# Mutating a minibinder against a clostridial uracil-DNA glycosylase-like protein

The target is a uracil-DNA glycosylase-like domain-containing protein from Clostridia.

Target sequence: MINEIMNCNKCNMCNNQRPLLDKVEKCDVMWVGLSAKQVDNVLDEVPLSVATKSGKLINEMESEVQGCKFYKTNVVKCLPLNNNGKLRYPTKKEMDLCIVNLKKEIELLKPKIIILLGNNVIQSVEKSMKVTFDKFNDYEYKLYKYGEFSFLPIHHPSYISVYKRKSKEIYIDSVKELIMLSL

Starting binder sequence: QPLITSDQYKAGMRQIRQAMIAARQIPDQELRRAQIEALSAQMRKLLRHYLRSIKERERRRRRRRRRRQ

Predicted complex (target, then binder):
Amino acid sequence: MINEIMNCNKCNMCNNQRPLLDKVEKCDVMWVGLSAKQVDNVLDEVPLSVATKSGKLINEMESEVQGCKFYKTNVVKCLPLNNNGKLRYPTKKEMDLCIVNLKKEIELLKPKIIILLGNNVIQSVEKSMKVTFDKFNDYEYKLYKYGEFSFLPIHHPSYISVYKRKSKEIYIDSVKELIMLSL
Amino acid sequence: QPLITSDQYKAGMRQIRQAMIAARQIPDQELRRAQIEALSAQMRKLLRHYLRSIKERERRRRRRRRRRQ
């Protein structure tokens, strides 16, 4: 199953960069971003790494939750580039094609909670999994039970870091407590 | 309802988290769940109060700047 993801060629984005995966092992918490960033070697790098602002904030939240195994991934595991070779948002079709790999990760790794980072990820999962999540009410996030696990839709960490710095502590505390409740 | 500071928020959160740790040790499942639920409600109330405090401080700063135009 993991080899199917690593060798995926469902779209042309695999020509830009091979699928970027975290270390494959069972986890308690799965973080789901939108798309991969450019890295030097996909075998040595992980999604949502501390090299990014989003990864730094995620790492801060993780360090406050002890005894928990984390896994990081994206809806789109390869690299979306425009015609100028610059990073772009993935299209809805590209997300639809790649989300089957996220489903394989969920089946293999059996997370207790799946944290969805931002509206594009949330909408992709709503469509693919046929679920509906409420719109955000500030930082009052909710767990949504789905069979053996729960979804946790939250604001994207980079939105908080860039536009809502004064609310960062509230965001961290809200997410941390819901993680702890799900375990 | 008075505004709270970052220090008051942090102190309140520490107290609730300490109570959560103790509540998780309650042997009776029904009582444990009830206590955790009550503490979660207290935490959400504190989070809302602090967010209101941040927003109100921003509103007061904007009003002062407009009056100095």

All structures and binding outcomes here are computed predictions, with no experimental measurement behind them.

## 1. I36L

Problem: The starting design is the baseline, meaning the best binder so far. Its I36, in helix 2, grazes target L181. What happens to predicted affinity when I36L is introduced?

Solution: Predicted affinity holds about steady, and the baseline stays. Leucine brushes L181 just as lightly, so this marginal contact seems indifferent to where the side chain branches. Contacts gained elsewhere, from binder R17 to target E64 and binder S40 to target E177, bring no clear benefit.

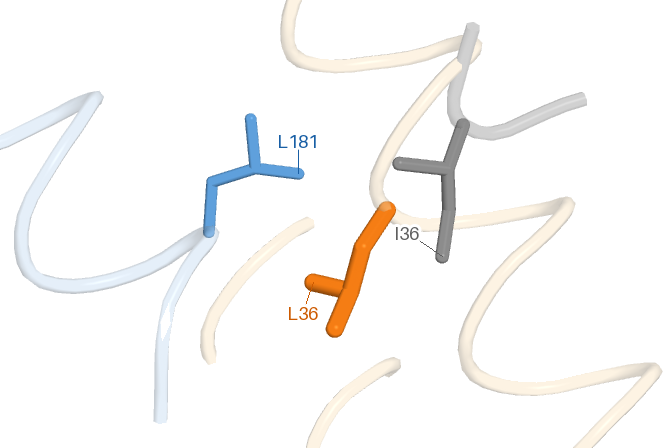
I36L beside target L181, with the old side chain in gray, the new one in orange and target residues in blue. The close-ups each come from a single predicted structure, whose polar contacts are dashed; some don't hold up in repeat predictions, and the text doesn't count them.

## 2. K10Y/L51R

Problem: Binder K10, in helix 1, lightly touches target E169, while L51, in helix 2, nestles against target D138, Y139 and I170. Explain whether K10Y/L51R is expected to gain or lose affinity.

Solution: It loses a great deal of predicted affinity, and no reliable complex emerges. Arginine may fit poorly in leucine's partly hydrophobic seat, and tyrosine removes a positive charge near E169. Either could be responsible.

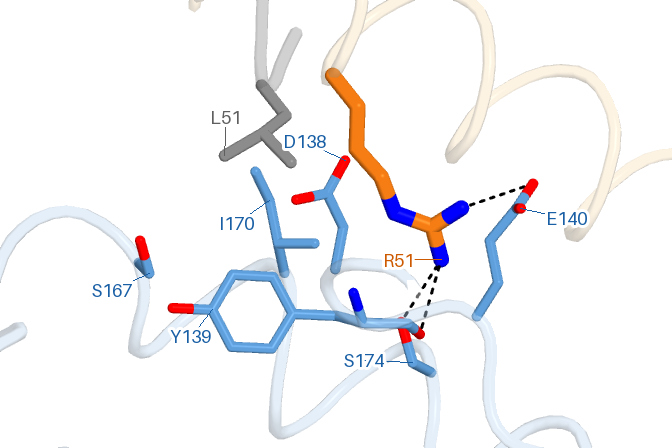
L51R among target D138, Y139, E140, S167, I170 and S174.

## 3. Y9M/L47F

Problem: Binder Y9, in helix 1, rests on target E169 and hydrogen-bonds to D173. Binder L47, in helix 2, lies against target I170 and S174. Is Y9M/L47F predicted to be the better binder?

Solution: No, it is predicted to be far worse, with no dependable binding arrangement. Methionine cannot reproduce tyrosine's hydrogen bond, and phenylalanine may crowd the target surface. This variant cannot separate those effects.

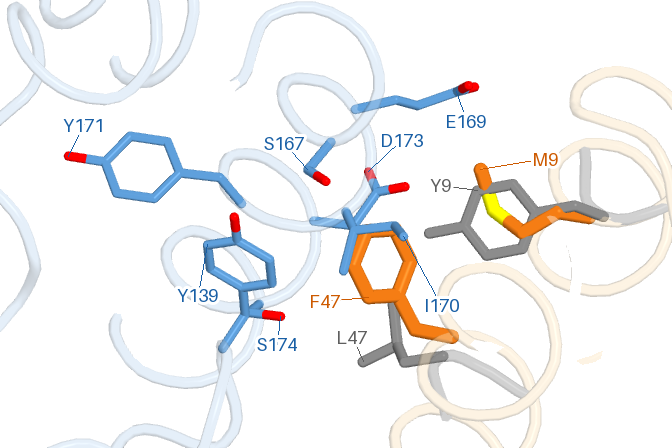
Y9M/L47F laid onto the baseline's pose, with target Y139, S167, E169, I170, Y171, D173 and S174.

## 4. Y9F/R24W

Problem: Binder Y9 contacts target E169 and D173, while R24, further along helix 1, skims target M180 and L181. True or false: Y9F/R24W weakens predicted binding.

Solution: True, predicted binding becomes much weaker, and the binder cannot be placed with confidence. Phenylalanine lacks the hydroxyl that bonds to D173, while tryptophan replaces a flexible, charged side chain with a rigid, bulky one. Both are plausible causes.

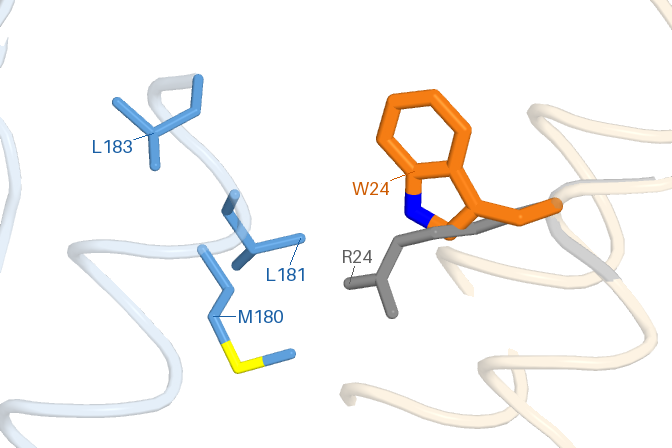
R24W laid onto the baseline's pose, near target M180, L181 and L183.

## 5. R17S/K55E

Problem: Binder R17, in helix 1, forms a salt bridge with target D173 but sits near the positive K176. Binder K55, in helix 2, pairs with target D138. Predict the consequence of R17S/K55E for target engagement.

Solution: Engagement is predicted to be much weaker. Binder S17 hydrogen-bonds to target K176, but both salt bridges disappear and binder E55 puts a negative charge beside target D138. That repulsion is a reasonable suspect, though the mutations are not tested separately.

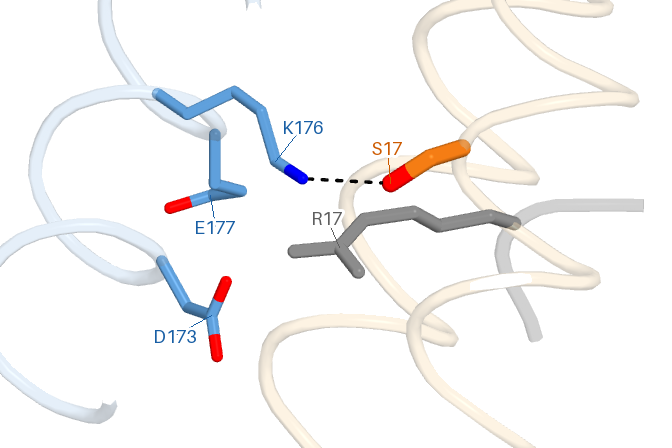
R17S near target D173, K176 and E177.

## 6. R24K/L47P

Problem: Binder R24 grazes target M180 and L181, and binder L47 sits against target I170 and S174. Assess whether R24K/L47P is likely to gain or lose affinity.

Solution: Likely neither; predicted affinity roughly holds, and the baseline is kept. Binder K24 makes no lasting contact, P47 only brushes target I170, and binder S6 gains a hydrogen bond to target E169. Proline usually disrupts helices, and these contacts do not readily explain why it is tolerated.

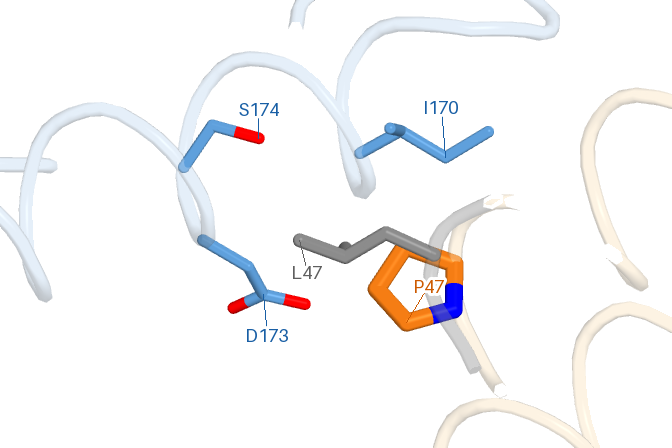
L47P near target I170, D173 and S174.

## 7. Y9F

Problem: Binder Y9 leans on target E169 and donates a hydrogen bond to D173. What happens to predicted affinity when Y9F is introduced alone?

Solution: Predicted affinity falls sharply, and no trustworthy pose remains. Only the hydroxyl has been removed, suggesting that its bond to D173 anchors helix 1. Losing that group could also account for the outcomes of variants 3 and 4, so those say little about L47F or R24W.

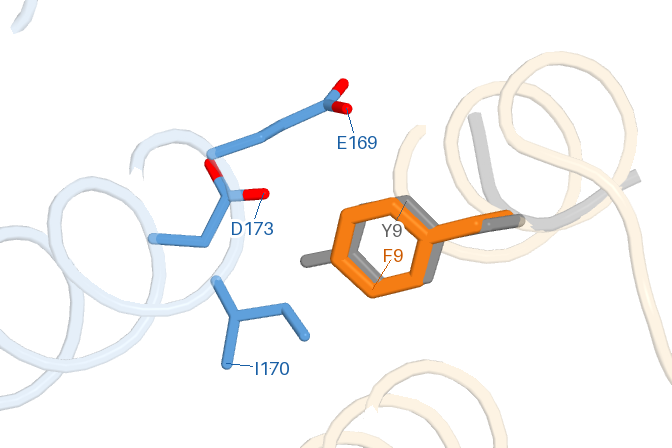
Y9F laid onto the baseline's pose, with target E169, I170 and D173.

## 8. R48E

Problem: Binder R48, in helix 2, lies along target E140 and forms a salt bridge with it. Explain whether R48E is expected to gain or lose affinity.

Solution: It loses much of its predicted affinity. Binder E48 still touches target E140, but now one carboxylate faces another, and binder L51 loses contact with target D138. Turning attraction into repulsion probably outweighs the contacts gained elsewhere.

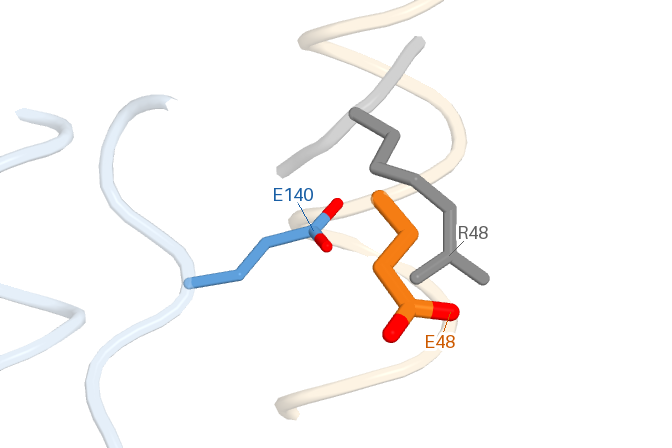
R48E beside target E140.

## 9. I54S

Problem: Binder I54, in helix 2, presses against target K166. Is I54S predicted to be the better binder?

Solution: No, it is predicted to be far worse. Serine keeps no stable contact with the target. Although lysine ends in a charge, its stem is hydrocarbon, and isoleucine probably covers that stem in a way that small, polar serine cannot.

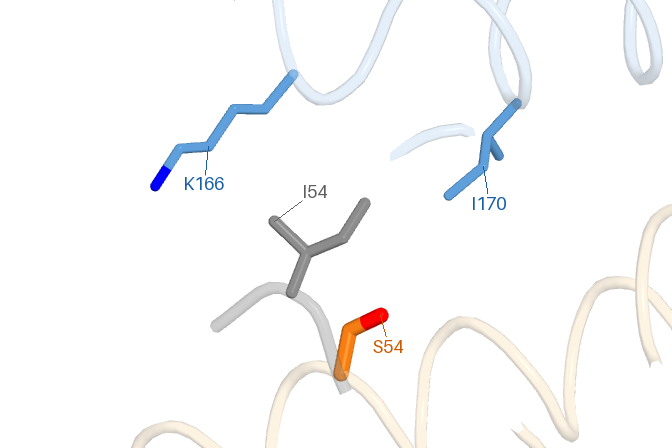
I54S near target K166 and I170.

## 10. L51M

Problem: Binder L51 fits against target D138, Y139 and I170. True or false: L51M weakens predicted binding.

Solution: True, it is predicted to bind more weakly. Methionine keeps target Y139 and I170 but trades D138 for E140. Since both side chains are hydrophobic, the loss suggests that shape matters, with branched leucine fitting better than the more flexible methionine.

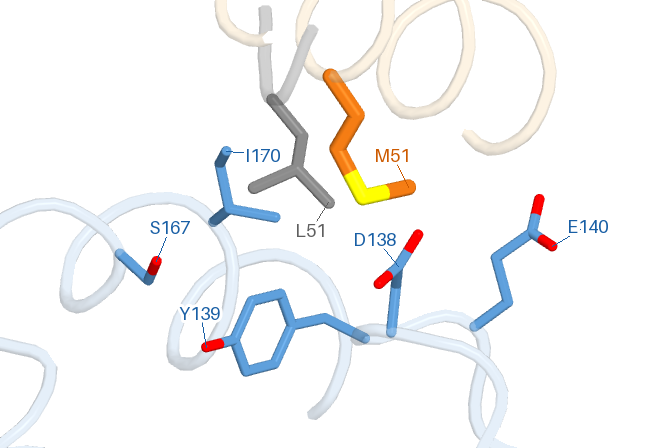
L51M among target D138, Y139, E140, S167 and I170.

## 11. S40M/L51I

Problem: Binder S40, in helix 2, just reaches target L181, while binder L51 contacts target D138, Y139 and I170. Predict the consequence of S40M/L51I for target engagement.

Solution: Predicted engagement is much weaker, and the complex has no convincing arrangement. Isoleucine branches closer to the backbone than leucine and may fit badly. That would agree with the other mutations at position 51, but S40M could also contribute.

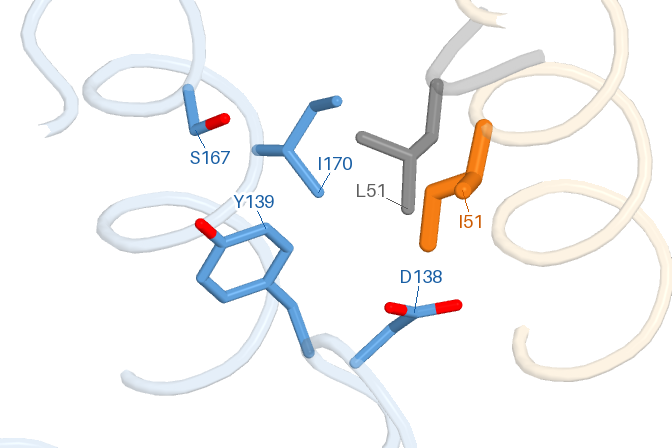
L51I among target D138, Y139, S167 and I170.

## 12. R61A

Problem: Binder R61, in helix 2, lies near target K166, which is also positively charged. Assess whether R61A is likely to gain or lose affinity.

Solution: Likely neither; predicted affinity is about the same, so the mutation is not kept. Alanine removes the like-charge pairing and makes no regular contact of its own. The repulsion was probably mild, perhaps because both long side chains can turn toward water.

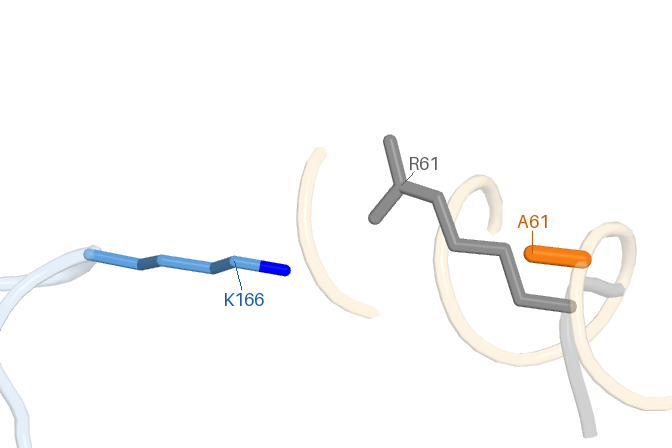
R61A near target K166.

## 13. R24A/R61V

Problem: Binder R24 makes glancing contact with target M180 and L181, and binder R61 is close to target K166. What happens to predicted affinity when R24A/R61V is introduced?

Solution: Predicted affinity falls. Neither new residue holds onto the target, yet earlier variants lost these same contacts without an evident penalty. The contacts therefore leave the drop unexplained. Alanine's short reach at 24 or valine's modest helix preference at 61 might matter.

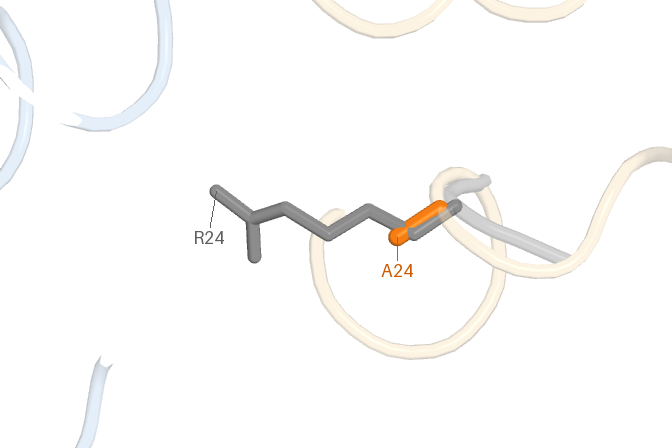
R24A with the old binder laid onto the new pose, where no target residue is close enough to be drawn.

## 14. K10R

Problem: Binder K10 has only a slight contact with target E169. Explain whether K10R is expected to gain or lose affinity.

Solution: It gains predicted affinity and becomes the baseline. Binder R10 lies against target E169 and forms a salt bridge with it. The charge is unchanged, so arginine's longer reach and broad guanidinium group probably make the difference.

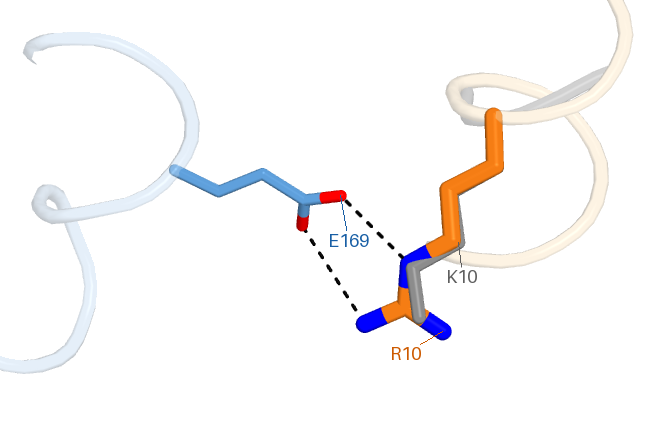
K10R beside target E169.

## 15. R57V

Problem: In the K10R baseline, binder R57, in helix 2, has no sustained contact with the target. Is R57V predicted to be the better binder?

Solution: No, it is predicted to be comparable, and the baseline stays. Valine does not engage the target either, so this position appears to contribute little to the interface.

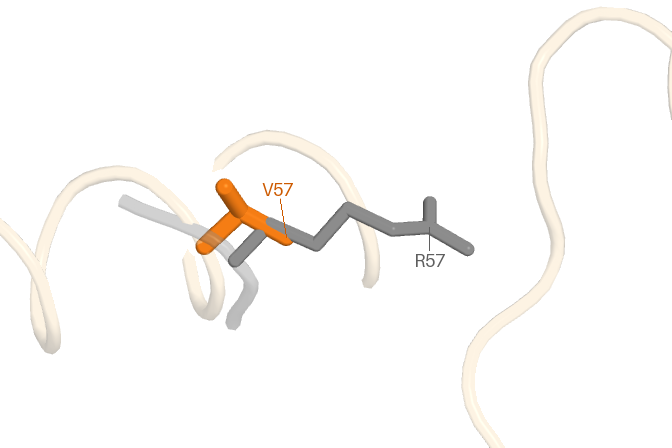
R57V, with no target residue close enough to be drawn.

## 16. L31Q/S40L

Problem: In helix 2 of the baseline, L31 makes no persistent target contact, while S40 hydrogen-bonds to target E177. True or false: L31Q/S40L weakens predicted binding.

Solution: False, predicted binding strengthens, and both mutations join K10R in the baseline. Binder L40 settles against target L181, while Q31 stays out of contact. Binder Y9 now also rests on target D173, binder R17 moves its salt bridge from target D173 to E177, and binder K55 loses its bridge to target D138. The leucine pairing is a plausible source of the gain, though L31Q may contribute.

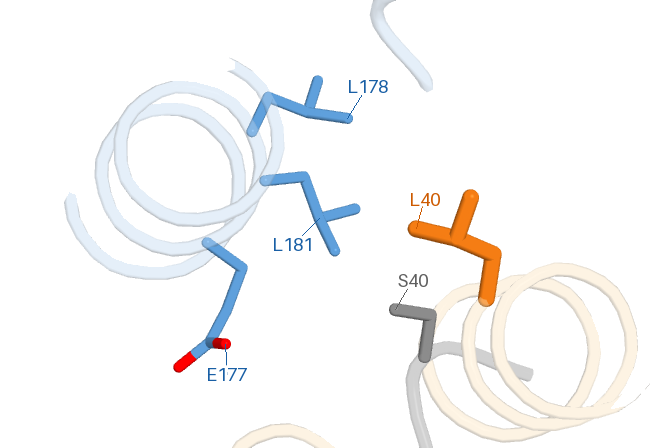
S40L near target E177, L178 and L181.

## 17. R17S/R44N

Problem: Binder R17 now lies against target E177 in a salt bridge, still near the positive K176. Binder R44, in helix 2, touches target E140 and hydrogen-bonds to the backbone of Y141. Predict the consequence of R17S/R44N for target engagement.

Solution: Engagement is predicted to be stronger, and this variant becomes the baseline. Binder S17 hydrogen-bonds to target E177, and N44 keeps the E140 contact without the backbone bond. Binder M13 loses touch with target D173. Relieving repulsion from K176 may help, but R17S also appears in the much poorer variant 5, so its value may depend on the accompanying mutations.

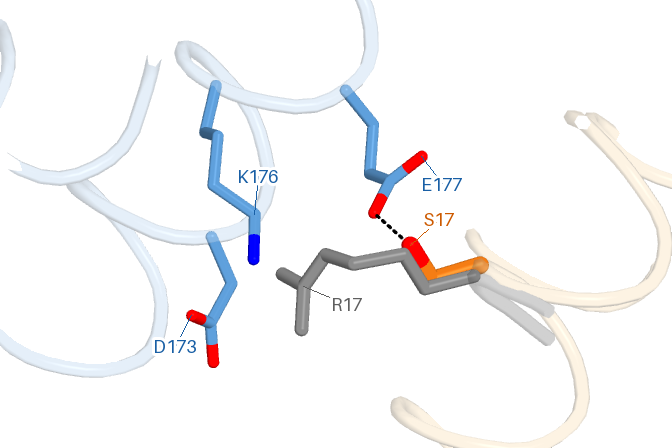
R17S near target D173, K176 and E177.

## The resulting design

The best design overall carries K10R/R17S/L31Q/S40L/R44N. It is predicted to bind far better than the starting design, with a confidently modelled interface.

Final binder sequence: QPLITSDQYRAGMRQISQAMIAARQIPDQEQRRAQIEALLAQMNKLLRHYLRSIKERERRRRRRRRRRQ

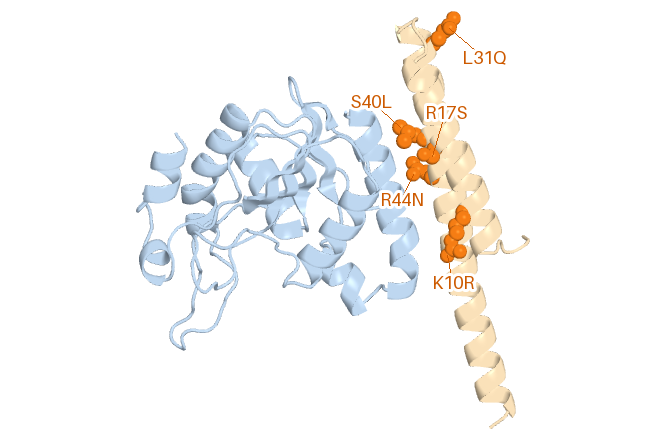
The whole final complex, with the target in pale blue, the binder in pale orange and side chains that differ from the start as orange spheres.

## What the target wants

The predictions favor a binder that complements the target's acidic residues while covering nearby hydrocarbon surface. Single mutations give the clearest evidence. Binder position 9 needs tyrosine's hydroxyl for target D173, position 10 favors arginine for target E169, and position 48 favors arginine opposite target E140. Position 51 prefers leucine against target D138, Y139 and I170, and position 54 favors a hydrophobic side chain such as isoleucine along target K166.

With less certainty, since they arrive in paired mutations, the predictions favor binder L40 against target L181 and the small polar S17 and N44 beside target E177 and E140, respectively. Binder positions 36, 57 and 61 appear to offer little leverage.

The predictions argue against removing the hydroxyl of binder Y9, reshaping L51 or shrinking I54 to serine. They also disfavor an acidic side chain facing target E140, and probably one facing target D138.